Student: Which surface of the target, a bacterial DUF5615 domain-containing protein, does this nanobody cover?

The target sequence is: MKIKLYLNENLSDDIAKRLRADGIDAVSSHETGMDTRDDHTQMQFAVSRERAIVSINKKDFIRIHLEYLKNGREHWGVILSNDIDHSVIYRRLLRLVGMLQADDIKNQLRRLHDFRR

The starting nanobody is: QVQLVESGGGVVQPGRSLRLSCAASGSTSDIFSMGWYRQAPGKQRELVASISRYVPLKNYADSVKGRFTISRDNSKNTMYLQMNSLKPEDTAVYYCYAQYYTEDDDDDLDVHYYWGQGTQVTVSS

Folding the sequences together gives this model.
């Protein structure tokens, strides 16, 4: 099963659009109207849609990931990036999705830095 | 600091079993996940299995589901990978890892890895 992505509000919806042009199932919080909702609500939405969440807000999503683990709650992946150029984020996401399947990232926290070229 | 030591690798015939062990020593309180990666020659490192620290959520790569079982003995700080029905495709160096979090002076969180040295598994007739 291929990875499906949900990009939180700090990431441009242009990234999601470019990924979709490459055939990747990606949406942004801006496109779904979730961009003003808190991080837990966005996480719940991503999980309900079987999507890995992509964020530059490392602190909050590490905490959410740990809460999920402590409570035995499943998610479809947490992908964290430093706050870098959005074209670099796009290329690393493209590489990540090309290398992994959904089950490889389920319940995992991954650093986008690990997919740099 | 944490040290991870793998054992249990070897050469086996297809269809046989191996059990890998990963012993953790040192300050393990900030570890939230452990697991196994493998790397075959000329290939990228791939996740094989993981187990969460708290409630033991287990995850497996599709290629090993139903054949491999991850487990943890907290009294020994040791994680295991039971590998049944081994195939030539399972030939790789197997690395145990641990994910841990750190908090800096600004209460920012980050995630890091400890890695073992690796143990070779070779499946050939």
């Amino acid at each position: 099963m291929k990875i499906k992505l949900y990009l939180n509000e700090n990431l441009s919806d242009d990234i999601a659009k470019r990924l979709r042009a490459d055939g990747i199932d990606a949406v942004s919080s801006h496109e779904t109207g979730m961009d003003t909702r808190d991080d837990h609500t966005q996480m719940q939405f991503a999980v309900s849609r079987e999507r890995a969440i992509v964020s530059i807000n490392k602190k909050d999503f590490i905490r959410i990931h740990l809460e999920y683990l402590k409570n035995g709650r499943e998610h479809w992946g947490v992908i964290l990036s430093n706050d870098i150029d959005h074209s670099v984020i796009y290329r690393r996401l493209l590489r990540l999705v090309g290398m992994l399947q959904a089950d490889d990232i389920k319940n995992q926290l991954r650093r986008l830095h690990d997919f740099r070229r | 600091q944490v040290q991870l030591v793998e054992s249990g690798g070897g050469v086996v015939q297809p269809g046989r079993s191996l059990r890998l062990s990963c012993a953790a020593s040192g300050s393990t309180s900030d570890i939230f996940s452990m697991g196994w990666y493998r790397q075959a020659p000329g290939k990228q490192r791939e996740l094989v299995a993981s187990i969460s620290r708290y409630v033991p959520l287990k995850n497996y790569a599709d290629s090993v589901k139903g054949r491999f079982t991850i487990s943890r003995d907290n009294s020994k700080n040791t994680m295991y990978l039971q590998m049944n029905s081994l195939k030539p495709e399972d030939t790789a160096v197997y690395y145990c890892y641990a994910q841990y979090y750190t908090e800096d002076d600004d209460d920012d969180l980050d995630v890091h890895y400890y890695w073992g040295q690796g143990t070779q598994v070779t499946v050939s007739s």

Tutor: It covers a helical face from target Lys58 to Lys70, the loop that follows, and a second stretch that runs into a strand at Gln108 to Arg111. Numbering is sequential along each chain, with no antibody scheme. All structures and binding effects here are computed, not measured. Each variant is compared with the parent, meaning the best design so far.

Student: In the binder's CDR2, Tyr54 rests against target Leu69 and Lys70. What comes of mutating tyrosine 54 to glutamate?

Tutor: The mutation is predicted to be harmless but no real gain, so the parent stays. Glu54 keeps only the contact with target Lys70. A negative charge near that lysine may offset the lost packing, although no salt bridge appears.

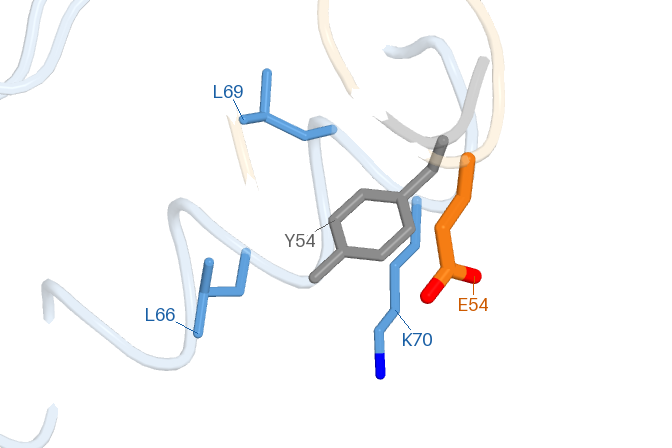
Binder tyrosine 54 to glutamate, with the old side chain gray, the new one orange, and target Leu66, Leu69 and Lys70 blue. Here and below, any dashes link polar atoms that lie close in one sampled model; the text goes by what most predictions agree on, which may be fewer bonds.

Student: What about tyrosine 54 to glycine, at that same spot beside target Leu69 and Lys70?

Tutor: That is predicted to be very harmful. The nanobody has no reliable placement, so there are no contacts to interpret. Losing the side chain could both remove packing and loosen the loop.

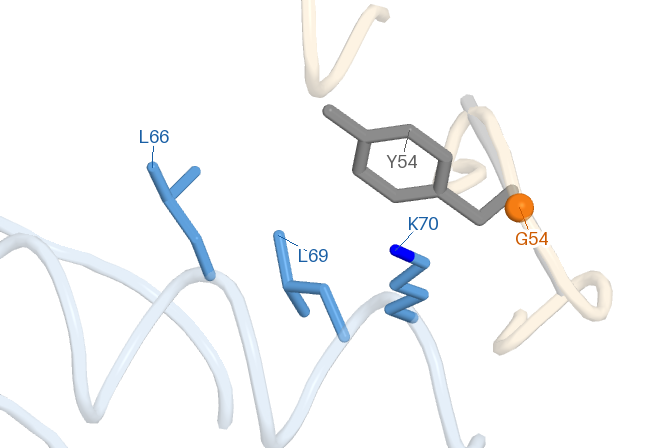
Binder tyrosine 54 to glycine, with target Leu66, Leu69 and Lys70.

Student: Binder Ser52 also touches target Leu69. How does serine 52 to arginine fare?

Tutor: It is predicted to be severely harmful. Again the binding arrangement is uncertain. Perhaps a long, charged side chain cannot fit where the small serine sits.

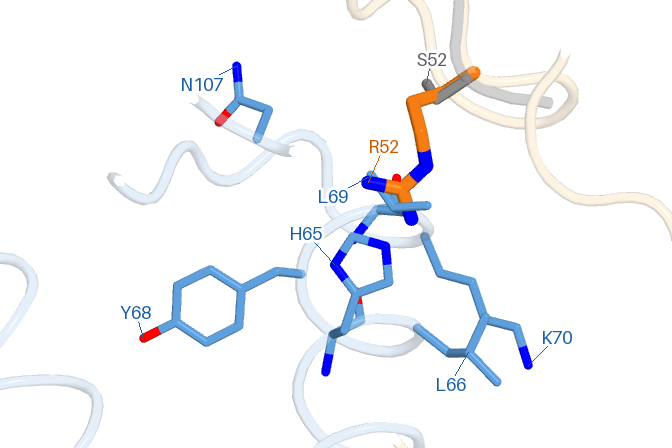
Binder serine 52 to arginine, laid onto the parent's pose, with target His65, Leu66, Tyr68, Leu69, Lys70 and Asn107.

Student: In CDR3, binder Leu109 lies against target Ile62 and Arg63. What does leucine 109 to methionine do?

Tutor: It is predicted to be very helpful, and this variant becomes the parent. Met109 keeps both contacts and adds target Lys59, probably because its flexible, unbranched chain can follow the nonpolar parts of these helix residues. Elsewhere, binder Tyr113 meets target Arg111, while packing against target Met99, Asp103 and Asn107 is lost, so the benefit may not be purely local.

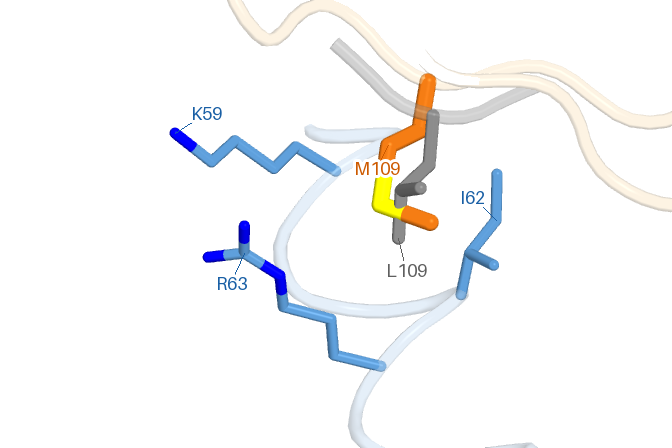
Binder leucine 109 to methionine, with target Lys59, Ile62 and Arg63.

Student: With Met109 in place, what about serine 52 to phenylalanine, where the binder's serine meets target Leu69?

Tutor: This one is predicted to be strongly harmful. Phe52 keeps target Leu69 and adds Asn107, and other contacts appear, including a salt bridge from binder Asp107 to target Lys59. Those gains do not explain the result. Together with arginine, it suggests that bulk is unwelcome here.

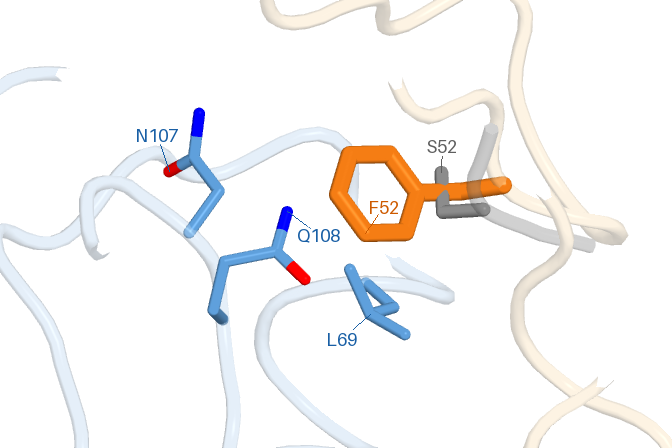
Binder serine 52 to phenylalanine, with target Leu69, Asn107 and Gln108.

Student: Gln99 in CDR3 forms a hydrogen bond to the backbone of target Leu109. What happens with glutamine 99 to tyrosine?

Tutor: The change is predicted to be very harmful, and no dependable model of the complex emerges. Glutamine's amide probably has the reach and geometry to meet the target strand, which a rigid ring would struggle to copy.

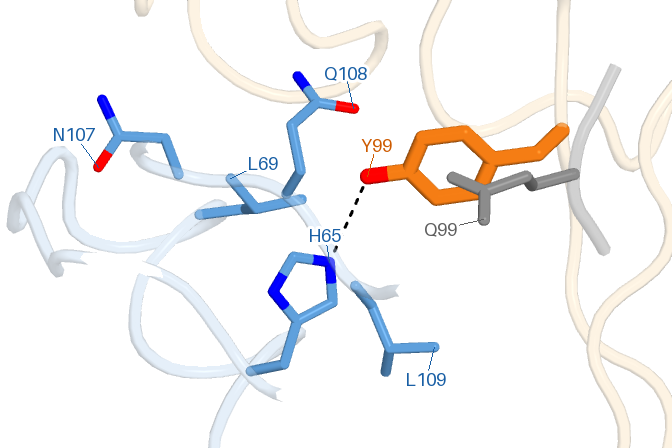
Binder glutamine 99 to tyrosine, with target His65, Leu69, Asn107, Gln108 and Leu109.

Student: Binder Tyr54 still contacts target Leu69 and Lys70. How does tyrosine 54 to glycine fare in this parent?

Tutor: Here it is predicted to be harmful, though less so than before. Gly54 makes no consistent contact with the target, which again suggests that a side chain is useful at this end of the helix.

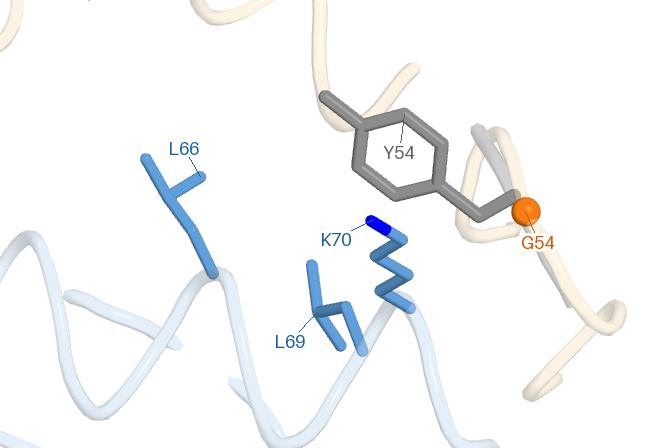
Binder tyrosine 54 to glycine, alongside target Leu66, Leu69 and Lys70.

Student: Tyr113 in CDR3 now leans on target Arg111. What about tyrosine 113 to methionine?

Tutor: That variant is predicted to be highly harmful. Met113 loses target Arg111 and only grazes Arg110. A flat aromatic ring likely offers arginine a better surface than a thin, flexible chain does.

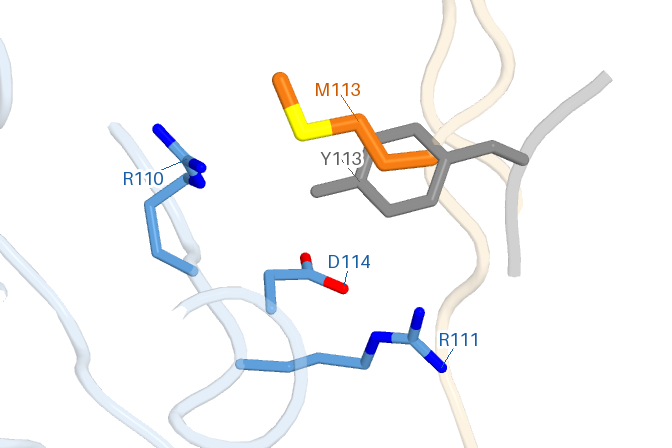
Binder tyrosine 113 to methionine, with target Arg110, Arg111 and Asp114.

Student: Val111 in CDR3 nestles against target Ile62 and Leu109, and its backbone hydrogen bonds to target Arg111. What does valine 111 to isoleucine do?

Tutor: It is predicted to be harmful. Ile111 touches all three target residues, and binder Leu57 gains target Glu74, but the backbone hydrogen bond disappears. The extra carbon may push the binder's main chain out of bonding position.

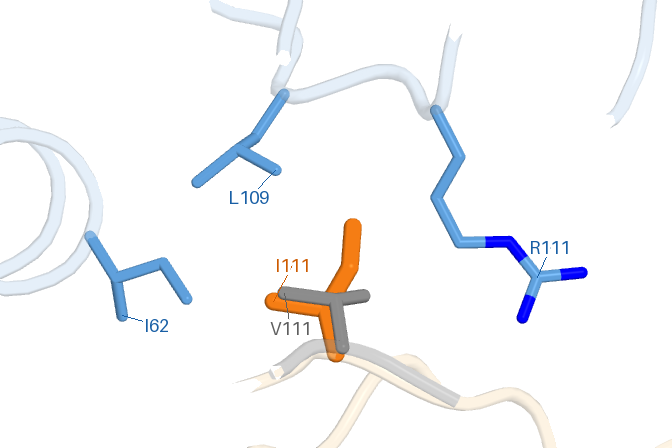
Binder valine 111 to isoleucine, with target Ile62, Leu109 and Arg111.

Student: Returning to the binder ring that touches target Leu69 and Lys70, what about tyrosine 54 to histidine?

Tutor: Histidine is predicted to be harmful. It retains only target Lys70, while the binder's framework regains contacts with target Met99 and Asp103. Glutamate lost target Leu69 without a net cost, so histidine may lack a compensating negative charge, though the two variants have different parents.

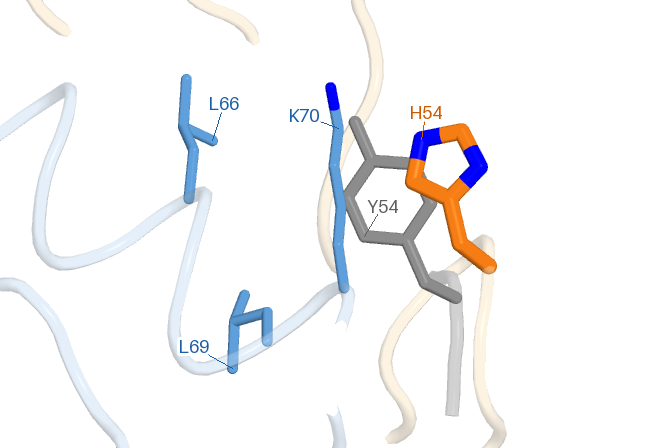
Binder tyrosine 54 to histidine, with target Leu66, Leu69 and Lys70.

Student: Phe32 in CDR1 sits against target His65, Leu66 and Leu69. What follows from phenylalanine 32 to isoleucine?

Tutor: The mutation is predicted to be strongly harmful. Ile32 reaches only target Leu66, although the same two framework contacts return. Being hydrophobic seems insufficient, as the ring's breadth probably lets it span neighbouring turns of the helix.

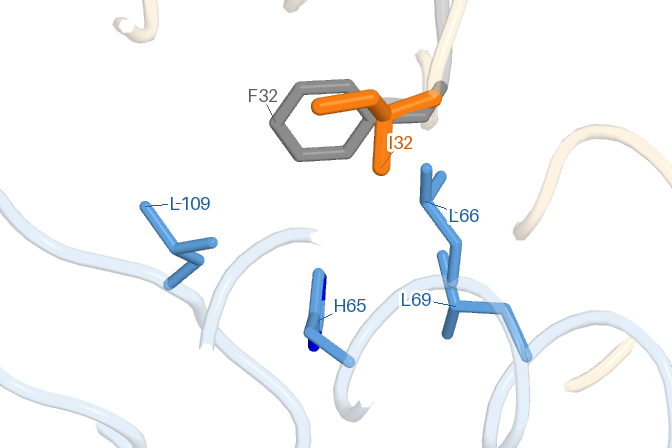
Binder phenylalanine 32 to isoleucine, with target His65, Leu66, Leu69 and Leu109.

Student: And phenylalanine 32 to glycine, facing those same three target residues?

Tutor: It too is predicted to be very harmful. The nanobody cannot be placed with confidence, plausibly because nothing remains to fill the ring's space against the helix.

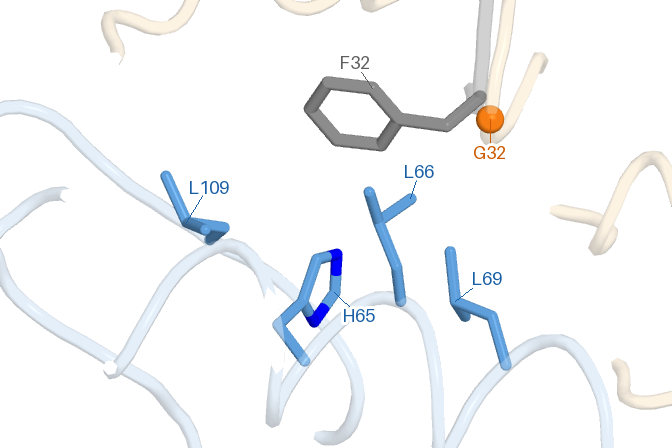
Binder phenylalanine 32 to glycine, with target His65, Leu66, Leu69 and Leu109.

Student: Asp107 in CDR3 just brushes target Lys59. How does aspartate 107 to glycine turn out?

Tutor: This is predicted to be helpful, so Gly107 joins Met109 in the parent. It makes only glancing contact with target Lys59 and Arg63, which hardly explains the gain. Glycine may allow the loop a more comfortable backbone shape.

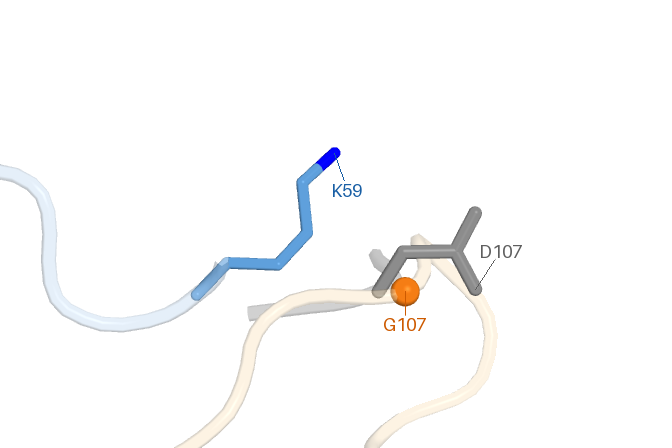
Binder aspartate 107 to glycine, with target Lys59.

Student: Binder Ser52 still rests on target Leu69. What does serine 52 to phenylalanine do in this new parent?

Tutor: Once more it is predicted to be severely harmful. Phe52 touches target Leu69 and Asn107, and the framework picks up target Met99 and Gln108, but binder Asn59 loses a hydrogen bond to the backbone of target Asp103. The ring may force its neighbours into a poorer fit.

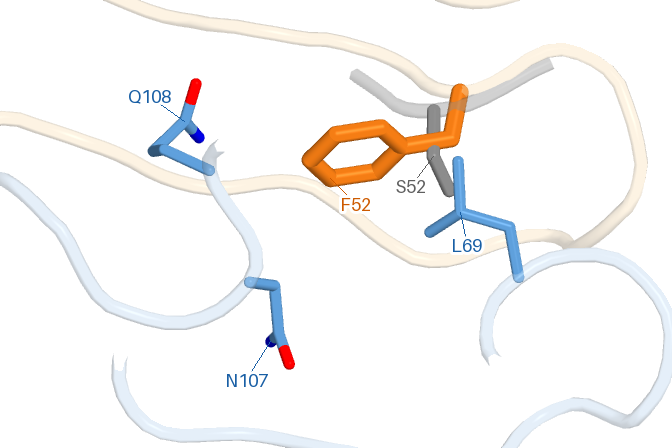
Binder serine 52 to phenylalanine, alongside target Leu69, Asn107 and Gln108.

Student: Tyr101 in CDR3 contacts target Leu66. What about tyrosine 101 to leucine?

Tutor: Leucine is predicted to be very harmful there. It touches target Ile62 instead of Leu66, and a salt bridge between binder Glu103 and target Arg63 is lost. Binder Asn59 also switches hydrogen bond partners and the framework gains contacts, suggesting that the tyrosine helps set how the nanobody sits.

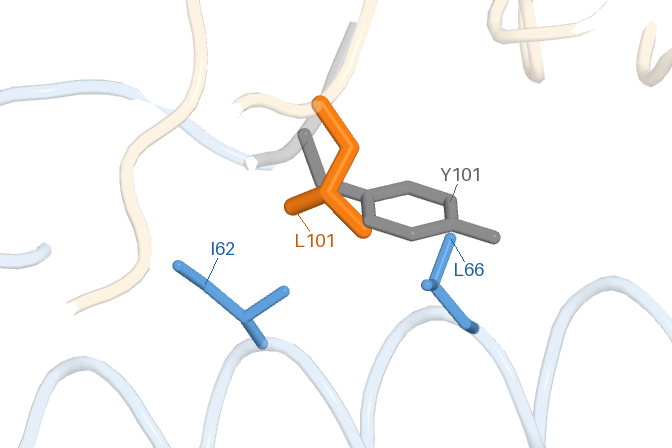
Binder tyrosine 101 to leucine, with target Ile62 and Leu66.

Student: In this parent, Leu57 in CDR2 touches target Asn107. What happens with leucine 57 to phenylalanine?

Tutor: The mutation is predicted to be helpful and is kept. Phe57 retains target Asn107 and adds Leu69, Gly72, Arg73 and Glu74, so the broader ring probably fills the space where helix gives way to loop. Binder Asn59 and Val111 gain packing against target Gln108 and Arg111, respectively, and binder Tyr113 hydrogen bonds to target Asp114. Binder Asp62 also no longer lies near the like charge of target Asp103.

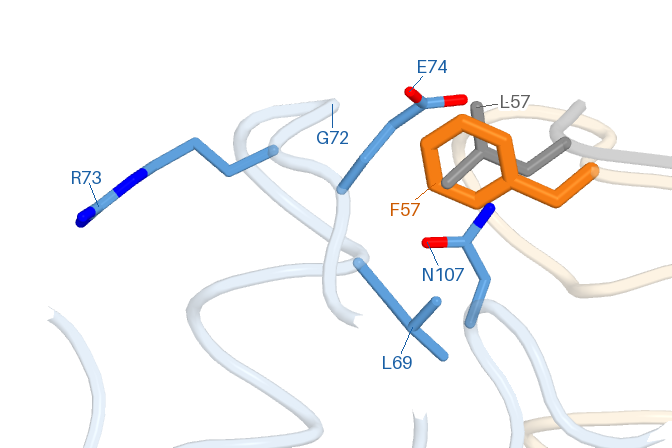
Binder leucine 57 to phenylalanine, with target Leu69, Gly72, Arg73, Glu74 and Asn107.

Student: Which design is best overall?

Tutor: The one combining leucine 109 to methionine, aspartate 107 to glycine and leucine 57 to phenylalanine. Together they are predicted to be very helpful relative to the start, with a confidently modelled interface.

Its sequence is: QVQLVESGGGVVQPGRSLRLSCAASGSTSDIFSMGWYRQAPGKQRELVASISRYVPFKNYADSVKGRFTISRDNSKNTMYLQMNSLKPEDTAVYYCYAQYYTEDDDGDMDVHYYWGQGTQVTVSS

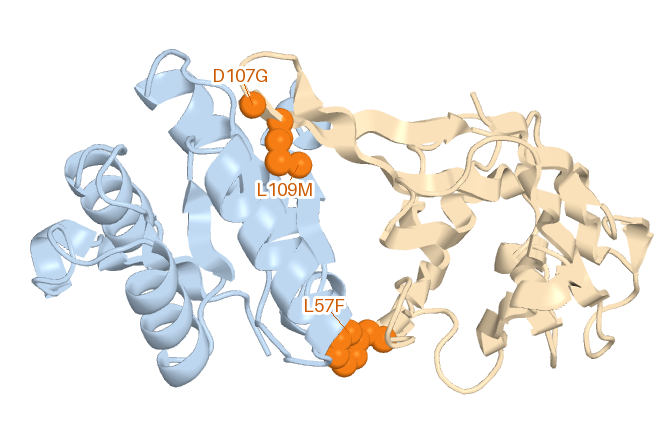
The whole final complex, with the target pale blue, the binder pale orange, and the changed binder residues Phe57, Gly107 and Met109 as orange spheres.

Student: What does this target want from a binder?

Tutor: The predictions favor broad rings along its helix and the following loop: binder Phe32 across target His65, Leu66 and Leu69, binder Tyr101 on target Leu66, and binder Phe57 beside target Gly72 to Glu74. Near target Lys70, binder position 54 suits tyrosine, or glutamate in the starting design. At the helix's other end, they favor flexible binder Met109 over target Lys59, Ile62 and Arg63, with glycine at binder position 107.

Along the target strand, they favor binder Gln99 and Val111 with their hydrogen bonds intact, and aromatic binder Tyr113 against target Arg111. In the binder, they argue against bulky replacements for Ser52, enlarging Gln99 or Val111, glycine or histidine at 54, and trading the rings at 32, 101 and 113 for nonaromatic side chains.